Target, a lipocalin-like domain-containing protein from Tenacibaculum: MKKKAIVIILLWLGCGSAFSQEISTQIIGKWKLKEVGMMGQKGSPLEVFGVAEAYQEYTKPNKFTGFLGEKVTGKFKIDKAANKIEIDVNNESTIFKIKTFTTKNMVLNLKTEEGVITLYYEKVTK

Starting antibody Fv: VH: QVQLVQSGAEVKKPGASVKVSCKASGYTSTFLLINWMRQAPGQGLEWMGWILVGNGRTTYADKFQGRVTFTLDTSISTAYMELSRLRSDDTAVYYCARNPRFGPIVIAYWGQGTLVTVSS VL: DVVMTQSPLSLPVTLGQPASISCRSSQSLLKFIPFNFFHWYLQKPGQSPQLLIYLATKRASGVPDRFSGSGSGTDFTLKISRVEAEDVGVYYCMQFSFSQNTFGQGTKLEIK

This is the structural model for those sequences.
């Protein structure tokens, strides 16, 4: 009786912790921007921003580096309950909704006055 | 080559509407914005908004919301700006402009301007 | 709304001398997203505006290397190393976003 109840409680706690750490661990690394969706259309970083390369990079414990025509550095925070990434650059916060997250692909939504901007990232592997 | 050619000067009375055309070659960018600006005599530049050529979506500056309409005729590569309920302080040169094909979304190529005079 | 404030508004300069124009943004433009871009334009007498510097520092095609842009965040500067007669006109700074775009008031450059 008691052993079964303890096991159930431990498995529940372990699953919750493992899920939270999976996103925080798997996001670490460099993510190359492949496509941008906005205003009902998709385009490459070259077509939208005039840059051949754009990326986000996440480094432990909470360092964010972004490149989009200009390099910026800040901090990130994962809100696992809301599926959000909060990026703080220059004391200004940007919140991305995580639409899709796998070990290889990350799709982020940003709500703006013109609607939702969707950013399609692919993880850089070596 | 990018070239934007605007319609000719117009004289209007208060309360009328004006429609300015902007013909451009090279409607080939995925994110082609046709921006509209104006400049009153002796004054600075004022942004009025843009239209996205690919799907016709518009954004209007708050000052012009409700009075301005942007439209497209993609078959003749022409954008239009219509300003209604004209007032004397709408007297200005009106410009269309677009972003480069492979650059940042920046207002880079400008039309020659269209003088609109509103007088009683 | 983002307000762009230029200084000076009138700039008399001697031919061959340097010139400097400042532009201050009411909000930092140093953001990853939303996409806020900073540019400089020149409107010569009787002409349409022309793009001079884009992304704060990059010269547009055909712009002489005596023009340079610098700054980020809230403070931006346009410099002309040696003013020539063809540089006369009104200079505008501008911030571009997809929802809101603003020009500075303009700086009129004249040869004194």
């Amino acid at each position: 009786m008691k052993k079964k109840a303890i096991v159930i409680i431990l498995l529940w706690l372990g699953c919750g912790s493992a899920f939270s750490q999976e996103i925080s661990t798997q996001i670490i690394g460099k993510w190359k921007l492949k496509e941008v969706g906005m205003m009902g259309q998709k385009g490459s970083p070259l077509e939208v921003f005039g840059v051949a390369e754009a990326y986000q990079e996440y480094t432990k414990p909470n360092k964010f580096t972004g490149f989009l025509g200009e390099k910026v550095t800040g901090k990130f925070k994962i809100d696992k309950a809301a599926n959000k990434i909060e990026i703080d650059v220059n004391n200004e916060s940007t919140i991305f909704k995580i639409k899709t997250f796998t070990t290889k692909n990350m799709v982020l939504n940003l709500k703006t006055e013109e609607g939702v901007i969707t950013l399609y990232y692919e993880k850089v592997t070596k | 080559q990018v070239q934007l050619v605007q319609s000719g000067a117009e004289v209007k009375k208060p309360g009328a509407s004006v429609k300015v055309s902007c013909k451009a070659s090279g409607y080939t960018s995925t994110f082609l914005l046709i921006n509209w600006m104006r400049q009153a005599p002796g004054q600075g530049l004022e942004w009025m908004g843009w239209i996205l050529v690919g799907n016709g979506r518009t954004t209007y500056a708050d000052k012009f919301q409700g009075r301005v309409t942007f439209t497209l005729d993609t078959s003749i590569s022409t954008a239009y700006m219509e300003l209604s309920r004209l007032r004397s302080d709408d007297t200005a040169v009106y410009y269309c402009a677009r972003n480069p094909r492979f650059g940042p979304i920046v207002i880079a190529y400008w039309g020659q301007g269209t003088l609109v005079t509103v007088s009683s | 709304d983002v307000v762009m404030t230029q200084s000076p508004l009138s700039l008399p300069v001697t031919l061959g001398q340097p010139a400097s124009i400042s532009c201050r943004s009411s909000q930092s433009l140093l953001k990853f997203i939303p996409f806020n871009f900073f540019h400089w334009y020149l409107q010569k007498p009787g002409q349409s505006p022309q793009l001079l510097i884009y992304l704060a520092t990059k010269r547009a095609s055909g712009v002489p290397d005596r023009f340079s842009g610098s700054g980020s965040g809230t403070d931006f500067t346009l410099k002309i190393s040696r003013v020539e007669a063809e540089d006369v006109g009104v200079y505008y700074c501008m911030q571009f976003s997809f929802s809101q775009n603003t020009f500075g008031q303009g700086t009129k450059l004249e040869i004194k």

H: and L: mark heavy- and light-chain residues, numbered sequentially along each chain rather than by an antibody scheme. Target residues carry no prefix. The heavy chain covers the target from Met38 to Gly50, while CDR-L1 meets a largely hydrophobic surface including Phe64, Leu68, Val72 and Phe96. All structures and outcomes here come from prediction, with no affinity measured.

## Trial 1

What does H:Phe31→Leu do in CDR-H1?

Result: The variant ranks lower. Phenylalanine lies against Met38, Met39, Gln41, Lys42, Gly43 and Val48, whereas the leucine variant cannot be reliably placed on the target. This patch may need a broad aromatic ring.

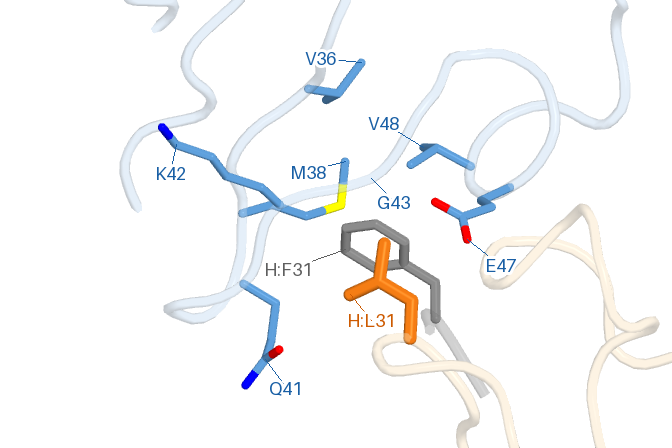
H:Phe31→Leu, with the old side chain gray, the new one orange, and target residues including Met38, Gln41 and Val48 blue. Only one of the repeated predictions is pictured each time, with dashes for its possible hydrogen bonds; the text follows the consensus of the predictions, so the two can differ.

## Trial 2

How does H:Phe102→His + L:Phe32→Tyr fare?

Result: The ranking is about the same, and neither replacement is kept. Histidine gives up the CDR-H3 contact with Leu46. Tyrosine retains most of the old ring's neighbors, losing Leu68 but hydrogen bonding to Tyr121. The effects could be small or could cancel.

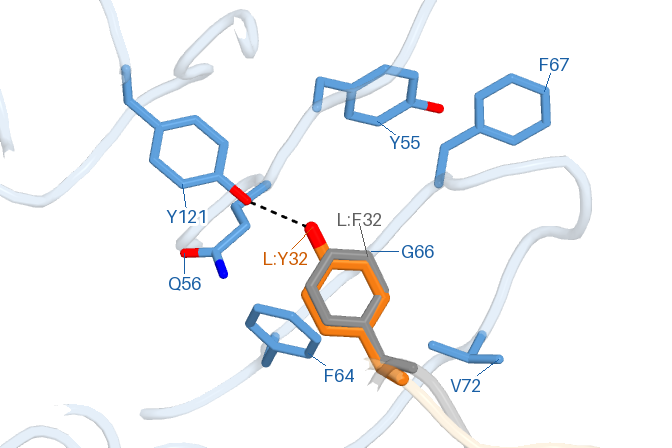
L:Phe32→Tyr with Gln56, Phe64, Val72 and Tyr121.

## Trial 3

What follows from H:Gly54→His + L:Phe35→Tyr?

Result: The pair is disfavored by the calculation. Beforehand, the CDR-H2 glycine only grazes Gln41, and the CDR-L1 phenylalanine rests against Phe49 and Leu68. The variant's placement is uncertain, so contacts cannot show which replacement is responsible.

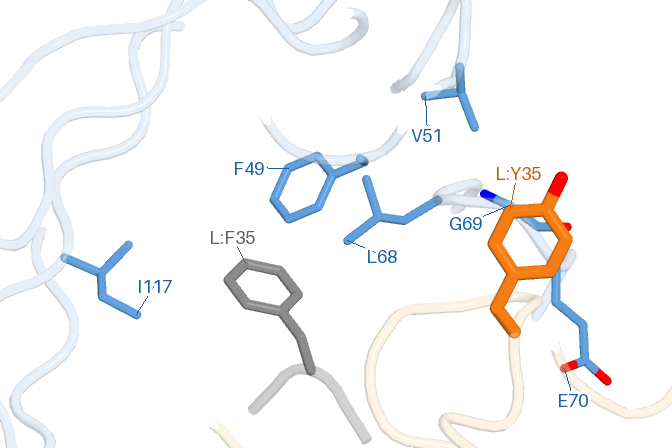
L:Phe35→Tyr, overlaid on the earlier design's pose, with Phe49, Leu68 and Glu70.

## Trial 4

How does H:Thr30→Ser + L:Phe35→Arg compare?

Result: It is expected to be a stronger binder and becomes the best design so far. Arginine leaves Phe49 but stays against Leu68, hydrogen bonds to that residue's backbone and forms a salt bridge with Glu70. In CDR-H1, threonine's hydrogen bond to Glu47 gives way to one from serine's backbone to Gln41.

Elsewhere, H:Arg57 and H:Thr59 gain hydrogen bonds to Glu114, and the L:Leu30 backbone gains one to Asn90. A positive charge beside Glu70 plausibly helps, though this trial cannot separate the replacements.

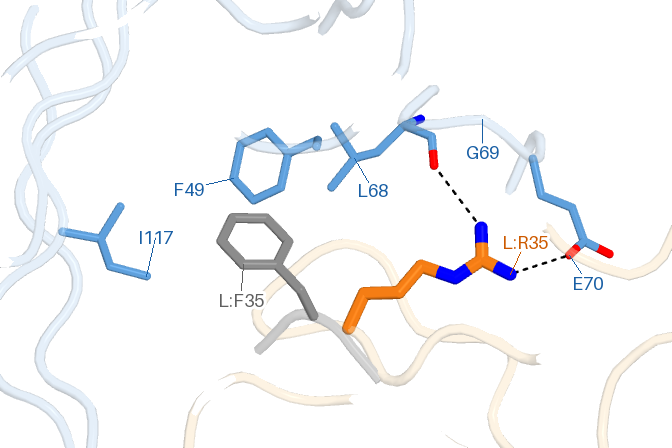
L:Phe35→Arg with Phe49, Leu68 and Glu70.

## Trial 5

What happens with L:Lys31→Leu in CDR-L1?

Result: A weaker binder is expected. Lysine forms a salt bridge with Glu92, while uncharged leucine merely brushes Leu68. Neighboring L:Leu30 also loses Glu70 and Val72, so the cost may involve how the whole loop sits.

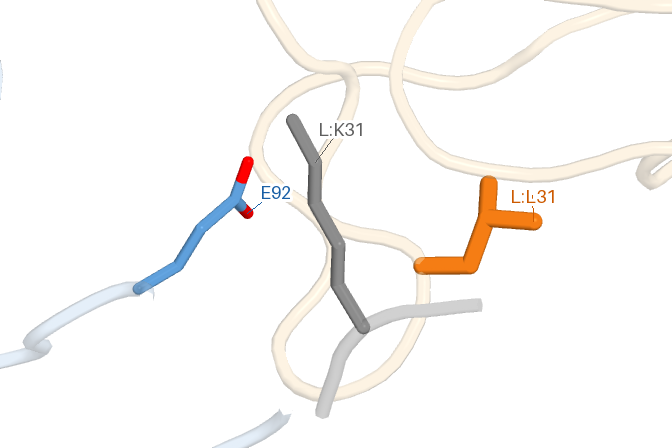
L:Lys31→Leu with Glu92.

## Trial 6

Where does L:Pro34→Val rank?

Result: It ranks lower than the best design so far. Contact at this position shifts from Leu110 to Ile117, L:Phe32 loses Gln56 and Gly66, and L:Leu30 loses its bond to Asn90. Proline's rigid ring may hold CDR-L1 in a shape that serves these neighbors.

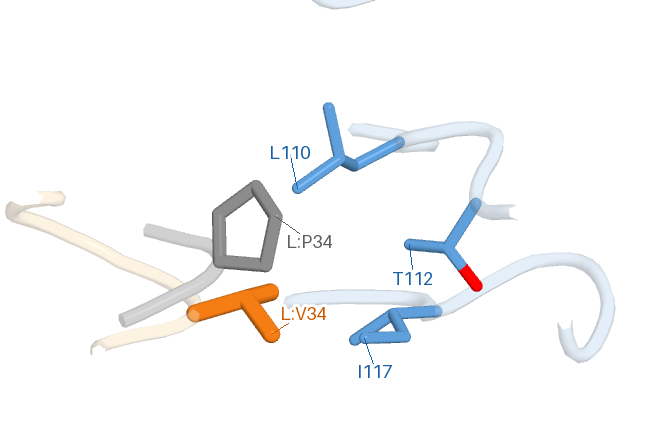
L:Pro34→Val with Leu110, Thr112 and Ile117.

## Trial 7

What does L:Ser99→Tyr do in CDR-L3?

Result: It is favored by the calculation and carried forward. Both side chains touch Glu114, but with tyrosine present, adjacent L:Phe98 also reaches Phe49. The larger residue may help settle the loop against that hydrophobic surface.

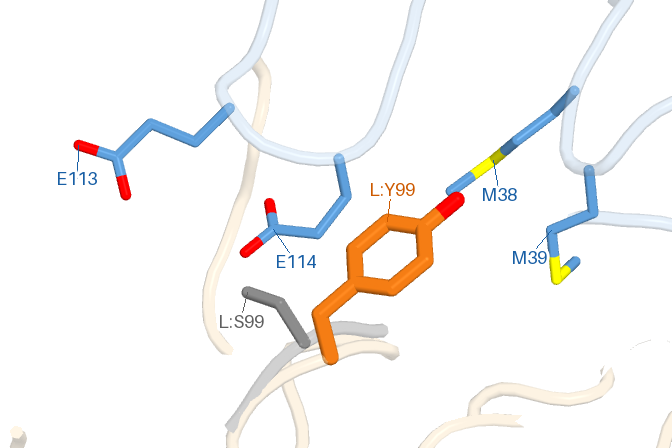
L:Ser99→Tyr with Met38, Met39, Glu113 and Glu114.

## Trial 8

How does L:Lys31→Arg fare?

Result: The variant ranks far lower. Arginine preserves the salt bridge with Glu92 but loses lysine's close packing against it. Positive charge alone appears insufficient, although this small contact change does not explain so large a drop.

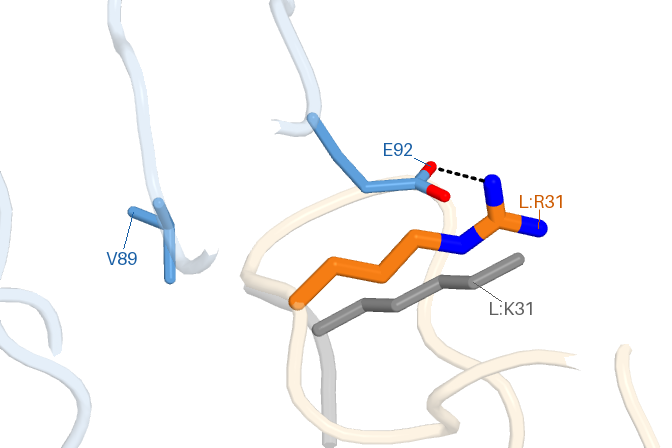
L:Lys31→Arg with Val89 and Glu92.

## Trial 9

What comes of H:Leu52→Tyr in CDR-H2?

Result: The calculation disfavors it. Leucine fits against Met39 and Gln41; tyrosine keeps Met39 and hydrogen bonds to Gln41. Despite added contacts elsewhere, H:Arg57 loses Met39 and L:Phe98 loses Phe49. The bulkier ring may disturb packing that is worth more than the new bond.

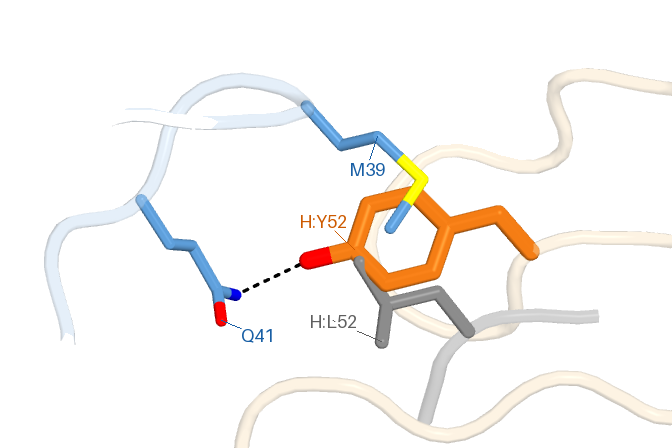
H:Leu52→Tyr with Met39 and Gln41.

## Trial 10

What is the effect of L:Leu30→His in CDR-L1?

Result: This is expected to be a much weaker binder. Leucine lies against Glu70 and Val72, with its backbone bonded to Asn90, whereas histidine only skims Glu92. The framework hydrogen bond from L:Ser72 to Glu70 also disappears. A polar ring probably fits this spot less well than an aliphatic side chain.

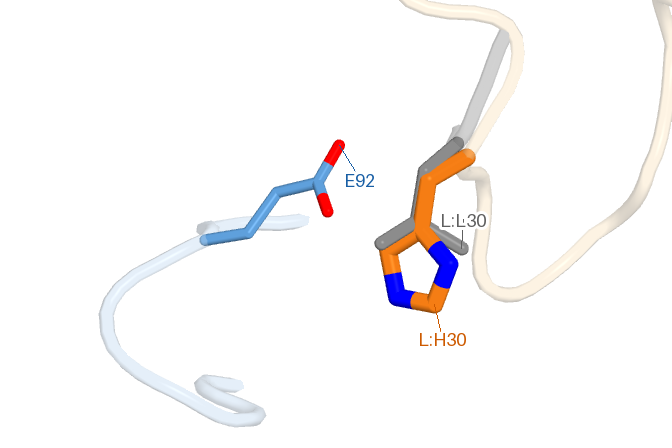
L:Leu30→His with Glu92, the old binder overlaid on the new pose.

## Trial 11

How does L:Lys31→Ser compare?

Result: It is strongly disfavored. Short, neutral serine loses both the packing and the salt bridge with Glu92 and finds no lasting partner. Heavy-chain contacts shift too, with H:Ser30 losing Gln41 and H:Ile105 moving from Phe49 to Val48, which suggests a wider change in fit.

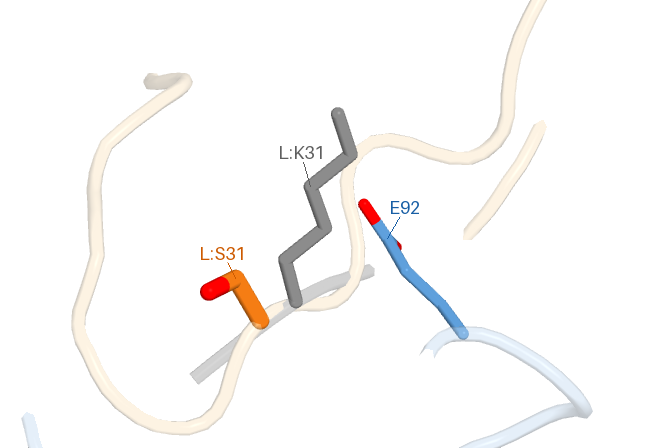
L:Lys31→Ser with Glu92.

## Trial 12

What happens with L:Arg35→His + L:Phe98→Asn?

Result: The pair ranks far lower. It removes both the arginine that engages Leu68 and Glu70 and the CDR-L3 ring that meets Met38, Met39 and Phe49. No dependable model of the complex emerges, and either replacement, or both, could be responsible.

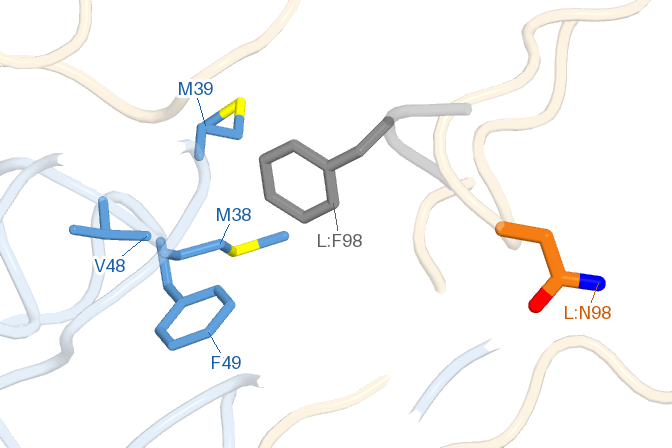
L:Phe98→Asn, overlaid on the earlier design's pose, with Met38, Met39 and Phe49.

## Trial 13

What does H:Pro104→Leu do in CDR-H3?

Result: It ranks higher and becomes the best design so far. Leucine keeps proline's contact with Val48 and adds main-chain hydrogen bonds to the backbones of Glu47 and Val48. Unlike proline, it has a backbone NH to donate, which probably helps the loop pair with this helical stretch.

L:Arg35 also regains packing against Leu68. The gain comes despite losses that include H:Phe102's contact with Leu46 and L:Lys31's salt bridge with Glu92, so that bridge appears dispensable here.

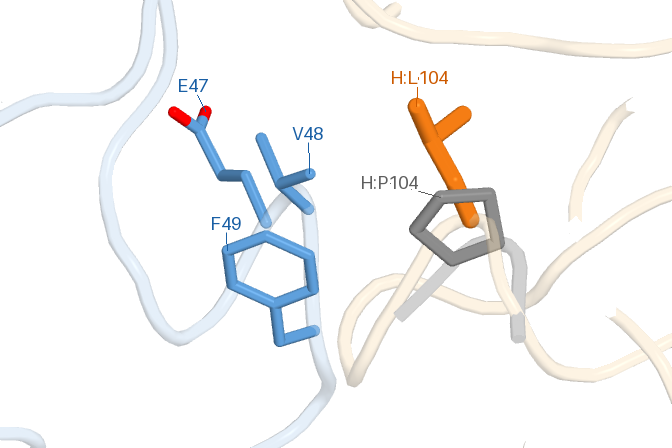
H:Pro104→Leu with Glu47, Val48 and Phe49.

## Trial 14

Where does L:Tyr99→Arg rank?

Result: It is roughly level with the best design so far, and tyrosine stays. Arginine maintains the contact with Glu114 and adds a salt bridge to Glu113 without evident benefit. Either large side chain seems to serve.

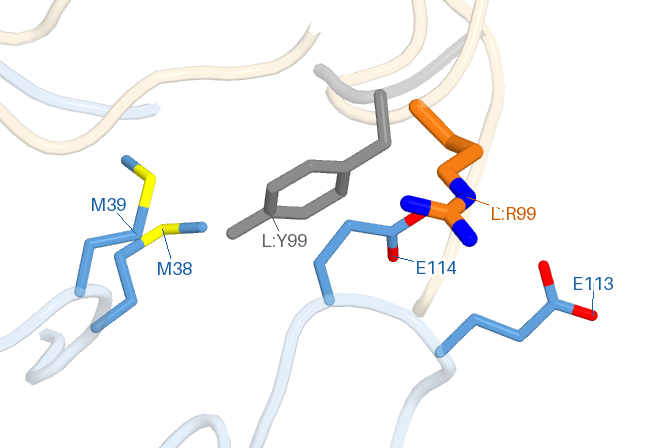
L:Tyr99→Arg with Glu113 and Glu114.

## Trial 15

What follows from H:Phe31→Tyr?

Result: Predicted binding is essentially unchanged, so phenylalanine is retained. Tyrosine keeps the contacts with Gln41, Lys42, Gly43 and Val48 and adds a hydrogen bond to the Met38 backbone. Together with the leucine trial, this suggests that the ring matters and the hydroxyl adds little.

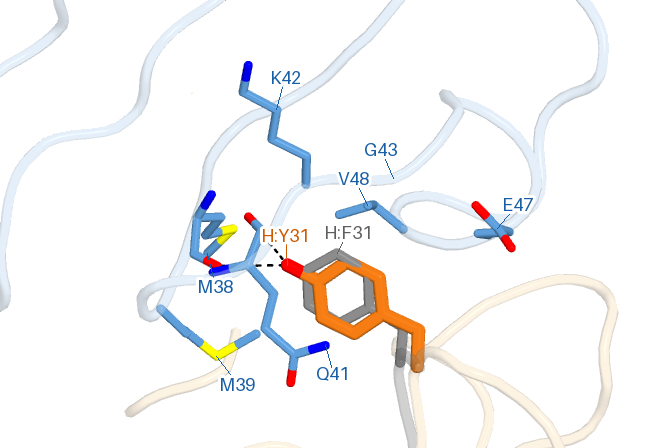
H:Phe31→Tyr with Met38, Gln41, Lys42, Gly43 and Val48.

## Trial 16

How does L:Arg35→Met fare?

Result: A much weaker binder is expected. Methionine is long but uncharged, and it reproduces neither the Glu70 salt bridge nor the hydrogen bond and packing at Leu68. It makes no consistent target contact, and L:Phe32 loses Phe67 and Leu68. This single replacement supports a role for arginine's charged, hydrogen-bonding tip.

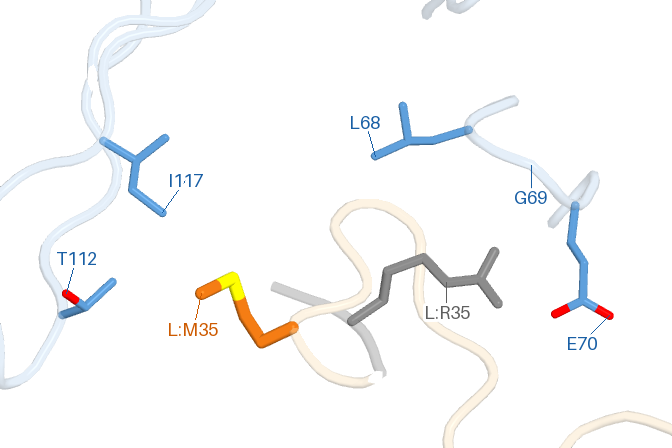
L:Arg35→Met with Leu68, Gly69 and Glu70.

## Trial 17

What is the effect of H:Gly103→Pro in CDR-H3?

Result: The replacement is disfavored by the calculation. Glycine's main chain hydrogen bonds to the Leu46 backbone. Proline instead leans against Phe49 and Gly50, and H:Leu104 loses its backbone bond to Val48. Proline's rigidity and missing NH probably disrupt the pairing more than the added packing can repay.

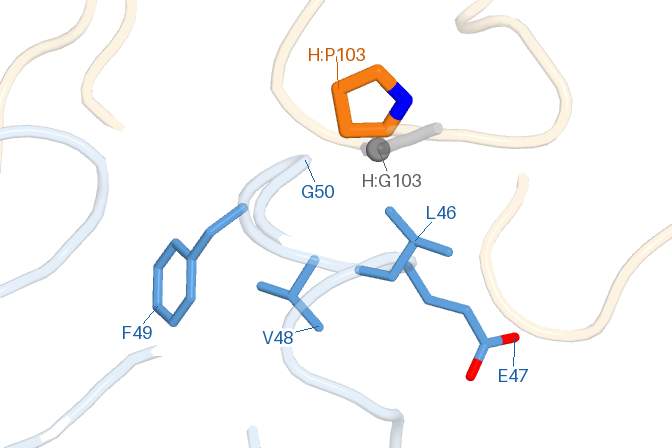
H:Gly103→Pro with Leu46, Val48, Phe49 and Gly50.

## Which design ranks highest overall?

The design from trial 13 does, and it ranks far above the start, with a confidently predicted interface. It carries H:Thr30→Ser + H:Pro104→Leu + L:Phe35→Arg + L:Ser99→Tyr.

Final sequence: VH: QVQLVQSGAEVKKPGASVKVSCKASGYTSSFLLINWMRQAPGQGLEWMGWILVGNGRTTYADKFQGRVTFTLDTSISTAYMELSRLRSDDTAVYYCARNPRFGLIVIAYWGQGTLVTVSS VL: DVVMTQSPLSLPVTLGQPASISCRSSQSLLKFIPRNFFHWYLQKPGQSPQLLIYLATKRASGVPDRFSGSGSGTDFTLKISRVEAEDVGVYYCMQFSFYQNTFGQGTKLEIK

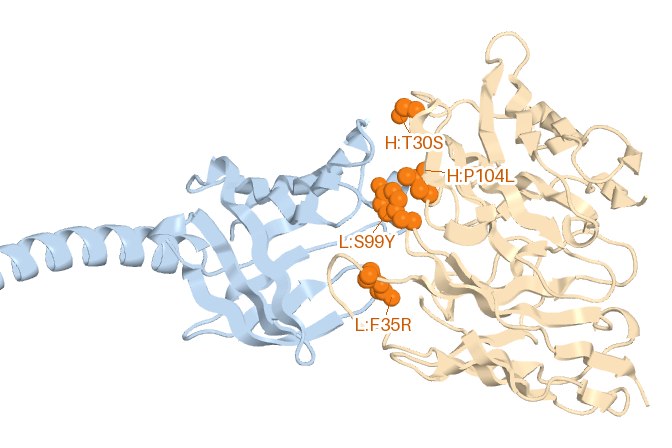
The final complex, with the target pale blue, the binder pale orange and side chains that differ from the start as orange spheres.

## What does this target want from a binder?

On the heavy chain, the predictions favor an aromatic ring at H:31 against Gln41 through Gly43 and Val48, and leucine over tyrosine at H:52 beside Met39. They also favor a CDR-H3 backbone free to hydrogen bond with Leu46 through Val48, as H:Gly103 and H:Leu104 allow.

On the light chain, they favor L:Arg35 facing Leu68 and Glu70, with L:Leu30, L:Lys31 and L:Pro34 preserved, and a large residue such as tyrosine or arginine at L:99 beside Glu114. L:Phe32, L:Ile33 and L:Phe98 supply much of the modelled hydrophobic contact, though none is tested alone.

The predictions argue against proline at H:103 or H:104, methionine at L:35, histidine at L:30, and even a charge-preserving replacement of L:Lys31. An extra hydrogen bond or salt bridge does not by itself raise the ranking, so each is best judged alongside the contacts that change around it.